A tryptophan, set in a helix beside several arginines, is the landmark of this site on limonene-1,2-epoxide hydrolase. Nothing here was measured: the structures and the effects of mutations are all predictions.

Target sequence: MAISAALDREALSVVEKLRDATNAHDLEAIVAQFSPAYINQTPAHPSRGFTGPHQVRENWRRILNAVPDLRAHIIRCATSGATVWSEWEMVGTRLDGQPHRMVGIVVFTVDTGLITEATFYLEPVQDRAGTVSAAVGSLLGDLAPSSEPAPSEGKPS

Starting binder, a 63-residue minibinder: GISDFSPDARRAVEEAARRLRAGEDSDDVLDDLQEALAGSGDEEQNAIADWLLEEFGVVFGFF

Backbone model:
Amino acid sequence: MAISAALDREALSVVEKLRDATNAHDLEAIVAQFSPAYINQTPAHPSRGFTGPHQVRENWRRILNAVPDLRAHIIRCATSGATVWSEWEMVGTRLDGQPHRMVGIVVFTVDTGLITEATFYLEPVQDRAGTVSAAVGSLLGDLAPSSEPAPSEGKPS
Amino acid sequence: GISDFSPDARRAVEEAARRLRAGEDSDDVLDDLQEALAGSGDEEQNAIADWLLEEFGVVFGFF
């Protein structure tokens, strides 16, 4: 349907402008993509959520200063009307010399050429040694009811 | 400076600073700090974030 395809292209265009503004390190162009009524959600870290473009400006100002070589990549995405489901990677070098690498999904809602809502599932890459079997084993142990073995009361002596 | 933060925030920031100076992973330290500052207002959290960037070159309060 022509109207749905136009909405898809409009939503994607805004998200691509955000990527391009980020890669240009252009704070004003970044902030310009966000609605005055913007809602930022971080469901894995609920206390990091916020509203409004003022906090967008503060967050991105710090990120651009802290990671002067920051590059953002959209790995793949899909649109459904005004919603853009996008996989991102952000990479660079922090001022403390450590790598900055974030990967994950961001879901954007676009209305009237502006981002009105975004849900961030971006996390720092944890570069830890191990195998998937070991990681799954550790995770399953954490998910089991954590009753310490009560039977330490059983003796042996 | 750090003396301008509320007492609870100052204690949390001082602990984070000790851990960063000790070489702990900054992502872990800042995650714990974010939780400790859940009651702090936006203006204070922005001031703390600016201080951490200046002192340690790290990003606090992002994603």

That tryptophan is the target's W60, part of a hydrophobic patch with I63, M90, M102, F120 and L122 that received the binder's C-terminal loop. The binder's second helix faced target R48 and R94, and its third ran along target R61 and R62. Each design was made from, and compared with, the best one so far, called the parent.

## Design 1: N46L and F63I

Predicted binding after N46L and F63I was far worse than the parent's. Binder N46, in the third helix, had hydrogen-bonded to target Q55 and R62, while F63, at the binder's tip, had rested against target W60, M90, M102, F120 and L122. The variant could not be placed reliably. Leucine cannot make side-chain hydrogen bonds and isoleucine lacks a ring's reach, so either mutation could have been responsible.

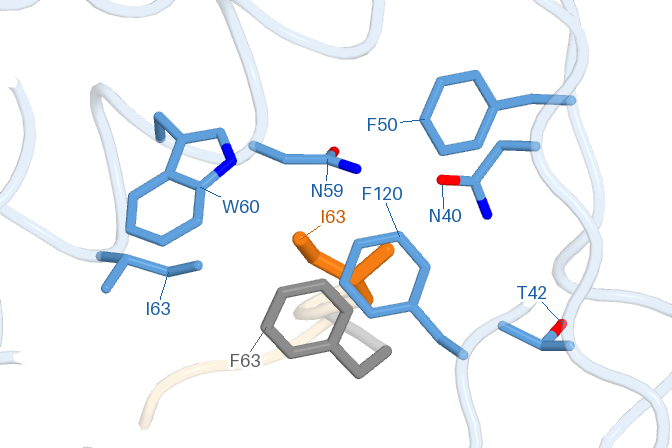
F63I beside target N59, W60, I63 and F120, with the old side chain gray, the new one orange and the target's residues blue. In every panel, a dashed line is a polar contact in that particular model; the discussion ignores those that don't recur across predictions.

## Design 2: F56Q

When introduced into the binder, F56Q impaired predicted binding. Binder F56, late in the third helix, had only grazed target D96, yet the glutamine variant had no dependable pose. So slight a contact does not explain the loss. Perhaps the ring helped hold the binder's own fold together.

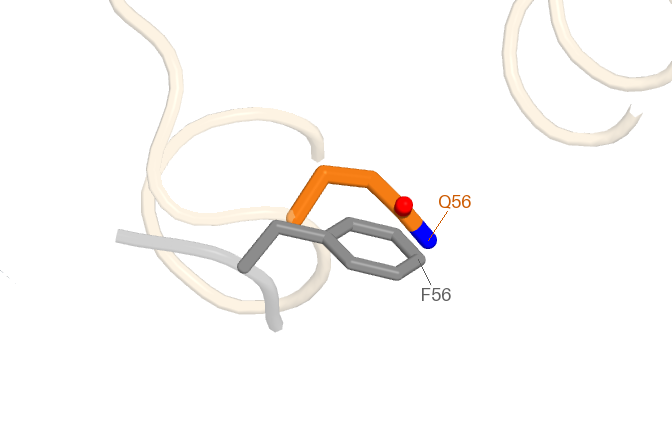
Close-up of F56Q, with no target residue near enough to be drawn.

## Design 3: D27R and F62Y

The computed affinity of the D27R and F62Y variant came out behind the parent's. Binder D27, in the second helix, had formed a salt bridge with target R94. Arginine kept only the contact with target P124, and binder S26 lost its hydrogen bond to R94 too.

In the loop, tyrosine gave up phenylalanine's contacts with target N59 and W60, kept I63, and reached R48, H100 and M102. Putting a positive charge near R94 may have hurt, but so may the repositioned ring.

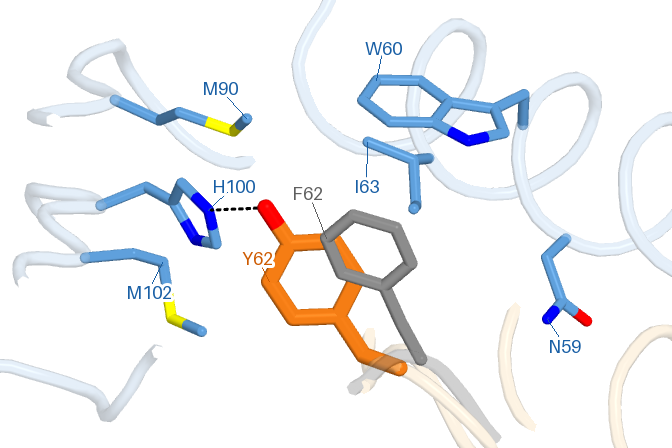
F62Y among target N59, W60, I63, H100 and M102.

## Design 4: Q34E and V59I

Following Q34E and V59I, the complex showed essentially unchanged predicted binding, so the parent stayed. In the second helix, glutamate still lay against target R48 and added a salt bridge to it, plus a hydrogen bond to target S47. In the loop, isoleucine kept valine's contact with target A66 but lost target I63. A gain and a loss may have cancelled, or neither may have mattered much.

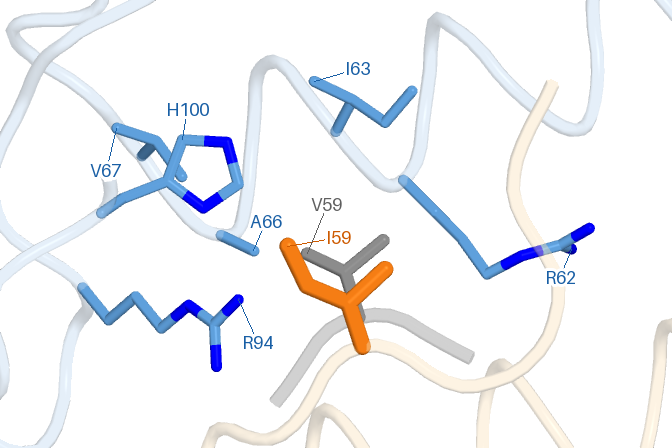
V59I near target R62, I63 and A66.

## Design 5: F63Y

Modelled binding after F63Y was on par with the parent's, and the mutation was not kept. Tyrosine retained target M102 and L122 and reached H100, but lost W60, M90, F120 and a backbone hydrogen bond to R48. Meanwhile, binder Q34 gained a hydrogen bond to target R48. The patch apparently tolerated the hydroxyl, with the ring sitting differently.

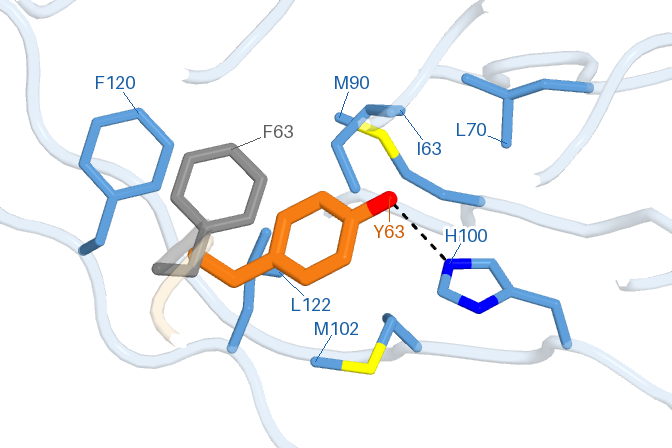
F63Y beside target M90, H100, M102, F120 and L122.

## Design 6: D27H and D42S

Together, D27H and D42S had no clear effect on predicted binding and were set aside. Histidine still touched target P124 but lost the salt bridge to R94. Serine, in the third helix, brushed target Q55 just as aspartate had. The bridge therefore looked dispensable in this setting. Unlike in design 3, binder S26 kept its hydrogen bond to target R94.

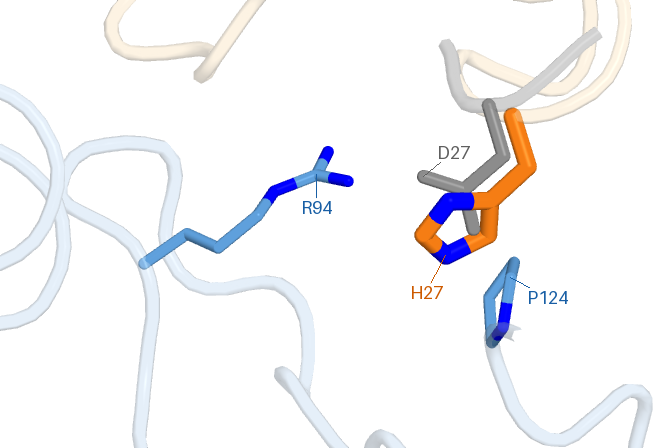
D27H next to target R94 and P124.

## Design 7: S26R and G57R

The expected affinity of the S26R and G57R variant fell behind the parent's, and its pose was uncertain. Binder S26 had hydrogen-bonded to target R94, and G57, just past the third helix, had lightly touched target A66, R94, L95 and D96. Both mutations put a long, positive side chain where a small residue had approached R94. Repulsion or crowding at either position is plausible.

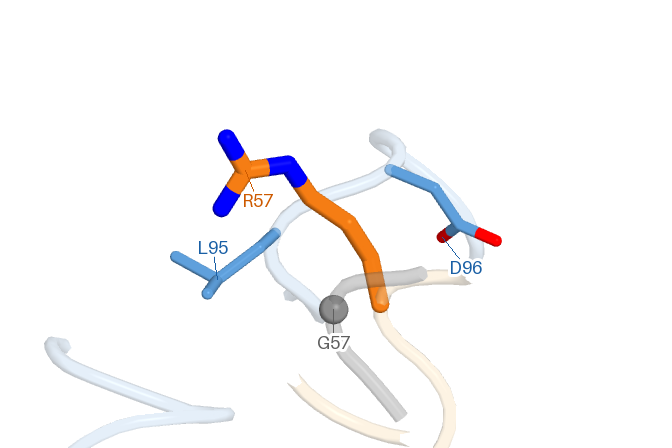
G57R near target L95 and D96.

## Design 8: D28E and F62T

Following D28E and F62T, the complex showed improved predicted binding, and this became the parent. Binder D28, in the second helix, had scarcely reached target R128, and glutamate made no lasting contact. Threonine only skimmed target N59 and I63, where phenylalanine had pressed against both and against W60.

Elsewhere, binder Q34 gained a hydrogen bond to target R48 and binder V59 came against target R62, while binder F63 lost its backbone hydrogen bond to R48. Removing a ring may have let the loop settle better, although glutamate's greater helix propensity could also have contributed.

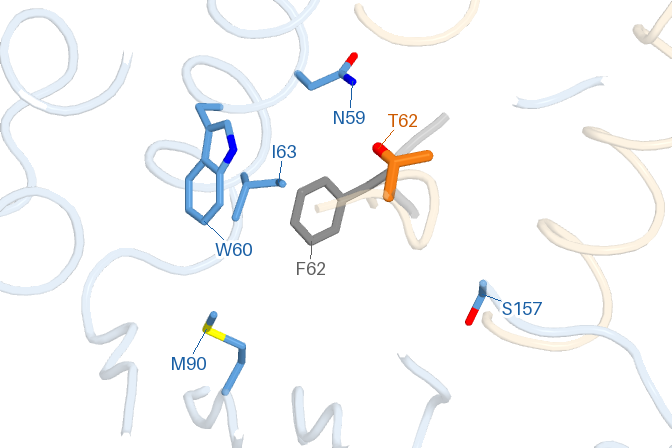
F62T beside target N59, W60, I63 and M90.

## Design 9: E35D

Predicted binding after E35D was better than the parent's, so it was carried forward. Both acids, at this position in the second helix, formed a salt bridge with target R48, so the contacts alone do not explain the gain. Aspartate is one methylene shorter and may have held the charge in a better position with less flexibility to lose.

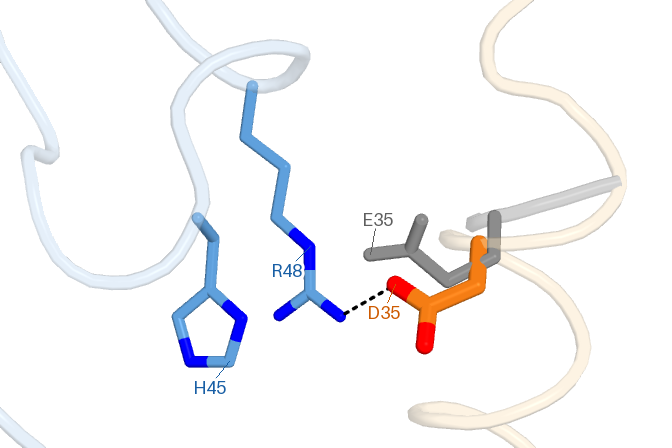
E35D next to target H45 and R48.

## Design 10: D27E and D35A

When introduced together, D27E and D35A severely impaired predicted binding. Alanine removed the salt bridge to target R48. Glutamate kept its charge and its contact with target P124, but did not bridge to R94.

The binder shifted, also losing the S26 hydrogen bond to target R94, the D31 backbone hydrogen bond to target R48, and the V59 contact with target R62. Since design 6 tolerated losing the R94 bridge, D35A is the likelier cause, though it was never tested alone.

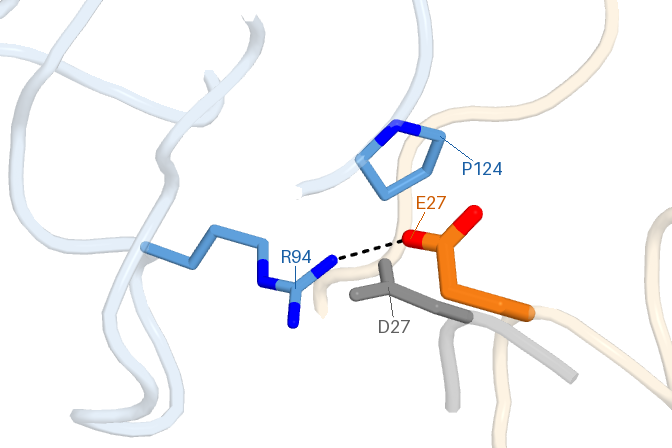
D27E beside target R94 and P124.

## Design 11: N46M and D50W

The modelled affinity of the N46M and D50W variant came out far behind the parent's, with no trustworthy pose. Binder N46 had hydrogen-bonded to target Q55 and R62, and D50, one turn along, had formed salt bridges with target R61 and R62. Hydrophobic side chains probably suited this charged stretch poorly, but the pair could not show which mutation mattered.

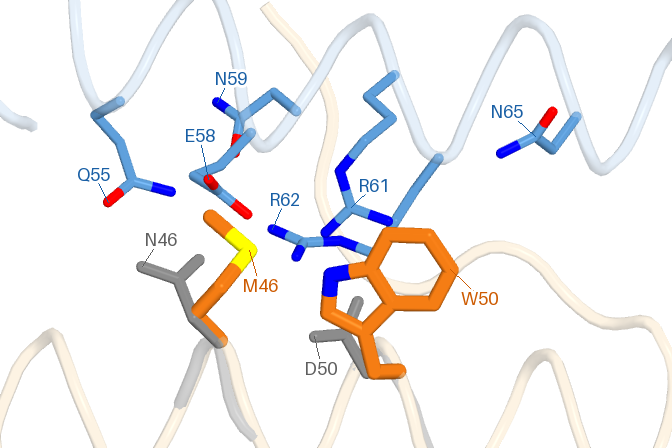
N46M and D50W, with the variant laid onto the parent's pose, near target Q55, E58, R61 and R62.

## Design 12: D31N

Following D31N, the complex showed weaker predicted binding. Binder D31, in the second helix, had held target R48 through a salt bridge and a backbone hydrogen bond, whereas asparagine offered only hydrogen bonding. Binder F63 picked up target I63, and binder V59 lost target R62. Because the amide is almost the same shape as the acid, the result suggests that the charge itself mattered.

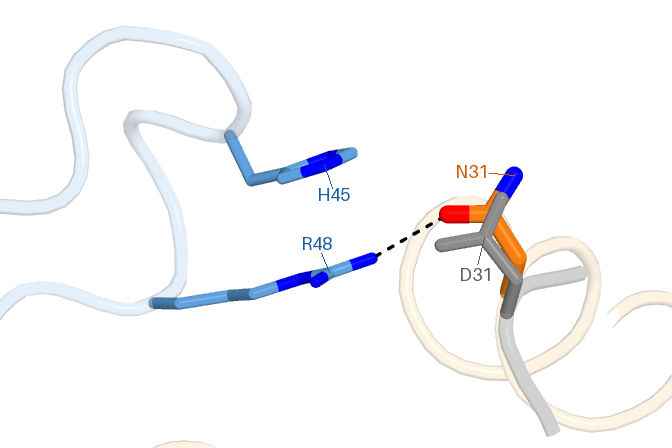
D31N next to target H45 and R48.

## Design 13: T62Y

Computed binding after T62Y was far worse than the parent's. Threonine had sat lightly by target N59 and I63. Tyrosine leaned against target M102 instead, and binder V59 again lost target R62. Taken with designs 3 and 8, this suggests that a ring here disturbed the seating of the loop, even while making contacts of its own.

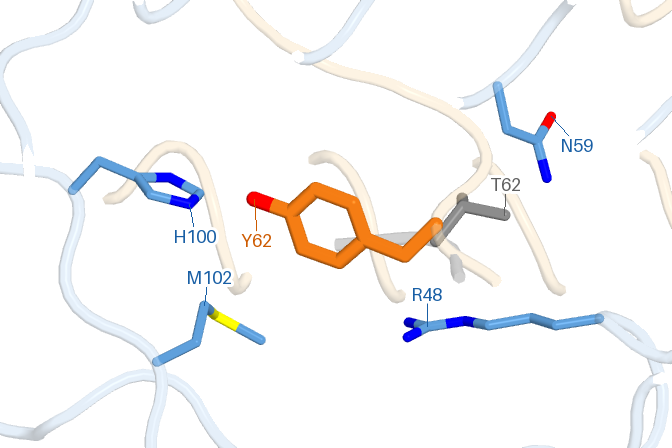
T62Y among target R48, N59, H100 and M102.

## Design 14: D35E and F63H

Introducing D35E and F63H sharply impaired predicted binding. Glutamate, restored at binder position 35, now made no stable contact with the target. Binder F63 had been touching target F120, with backbone hydrogen bonds to N40 and N59. Histidine touched F120 and L122 but lost those bonds.

The binder's D31 backbone bond to target R48 and its V59 contact with target R62 also went. Undoing design 9 probably accounted for some of the loss, and a smaller, more polar ring in the hydrophobic patch may have added to it.

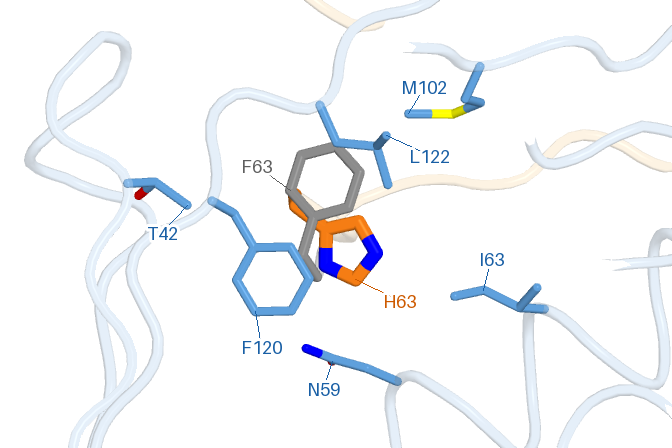
F63H beside target N59, I63, M102, F120 and L122.

## Design 15: Q34S

The predicted affinity of the Q34S variant came out far behind the parent's. Serine still hydrogen-bonded to target R48 but no longer lay against it as glutamine had. Binder T62 moved against target I63, and binder V59 lost target R62. Side-chain length seems to have mattered here, which fits design 4, where the similarly long glutamate kept the packing and was tolerated.

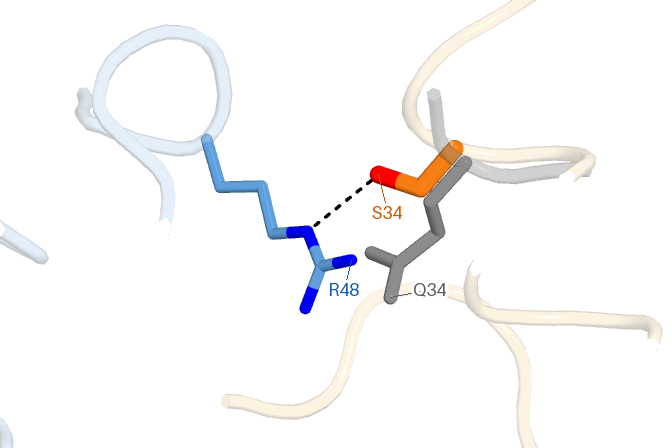
Q34S next to target R48.

## Design 16: G57V and T62N

Following G57V and T62N, the complex showed greatly impaired predicted binding, and no convincing pose emerged. Both binder residues had made only glancing contacts, G57 around target A66 and R94 to D96, and T62 with target N59 and I63. These explain little. Glycine can adopt backbone angles that valine cannot, so the turn into the loop may have suffered, though asparagine could share the blame.

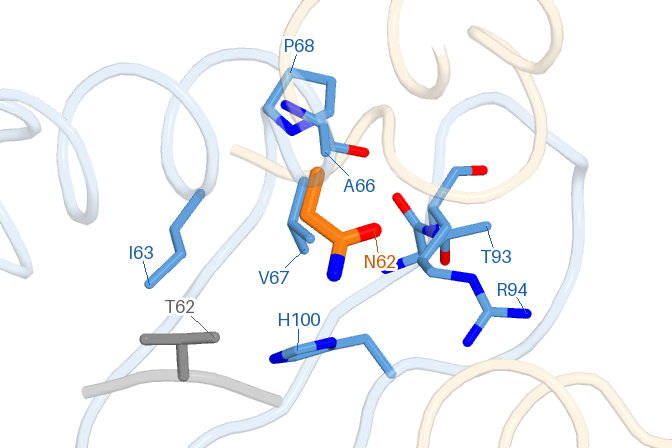
T62N, with the variant laid onto the parent's pose, near target I63, A66, R94 and H100.

## Design 17: D50W

Modelled binding after D50W alone was far worse than the parent's, and the pose was again unreliable. Although binder D50 sat close to the like-charged target E58, its salt bridges to target R61 and R62 apparently outweighed that drawback, or tryptophan was simply too bulky. This mutation was enough to account for design 11, leaving the effect of N46M unknown.

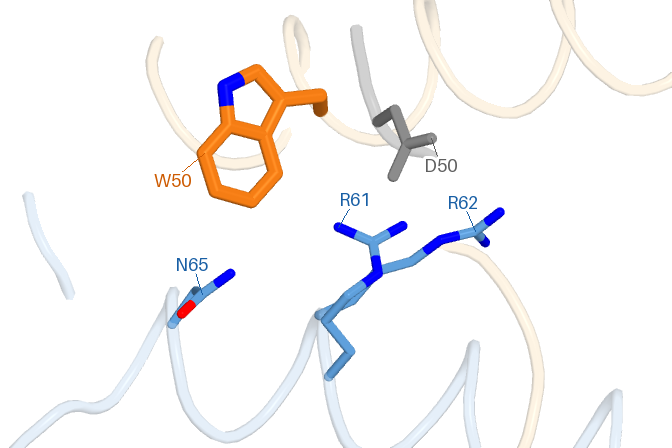
D50W beside target R61, R62 and N65.

## Design 18: G61P and F63Y

Together, G61P and F63Y improved predicted binding, and both were kept. In the loop, glycine had hardly reached target M102, whereas proline nestled against M102 and P124. Tyrosine kept the contact with target F120 and the backbone hydrogen bond to N59, though not the one to N40. It also spread across target W60, I63, M90, M102 and L122 and hydrogen-bonded to H100.

F63Y had been neutral in design 5, on a different parent. Proline may have stiffened the loop in a shape that seated the ring, but its contribution was not isolated.

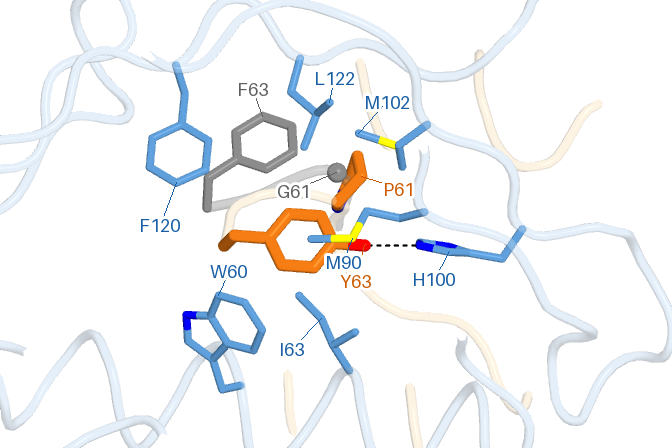
F63Y and G61P among target W60, I63, M90, H100, M102, F120 and L122.

## What the predictions favor

Design 18 was the best overall, carrying D28E, E35D, G61P, F62T and F63Y. It had a confidently modelled interface and was predicted to bind far better than the starting binder.

Final sequence: GISDFSPDARRAVEEAARRLRAGEDSDEVLDDLQDALAGSGDEEQNAIADWLLEEFGVVFPTY

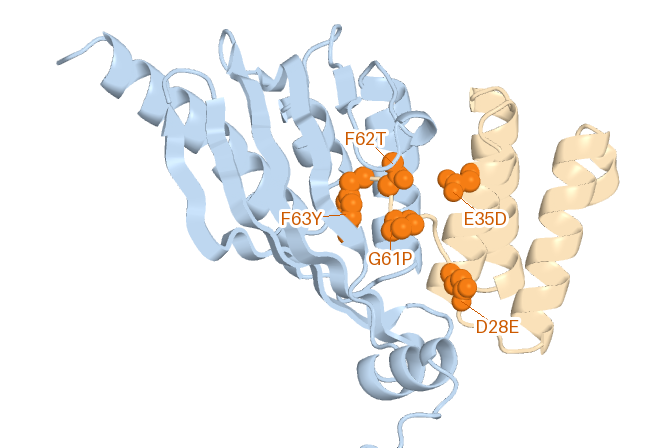
The final complex, with the target pale blue, the binder pale orange and the side chains that differ from the start as orange spheres.

Around target R48, the predictions favor aspartates at binder positions 31 and 35, with a long polar side chain such as glutamine at 34. Along the target's Q55 to R62 stretch, they favor keeping binder N46 for hydrogen bonds and D50 for salt bridges. Near target R94, the binder's S26 hydrogen bond is worth preserving, while its D27 salt bridge looks more negotiable.

For the hydrophobic patch around target W60, they favor a large aromatic at binder position 63, best as tyrosine accompanied by P61 and a modest threonine at 62. Binder V59 lay against target R62 in every improved design, and F56 and G57 are best left alone despite their slight contacts.

The predictions argue against neutralizing D31, shortening Q34, putting tryptophan at 50 or putting tyrosine at 62. Less certainly, since those mutations came in pairs, they also discourage binder arginines near target R94 and hydrophobic replacements for N46.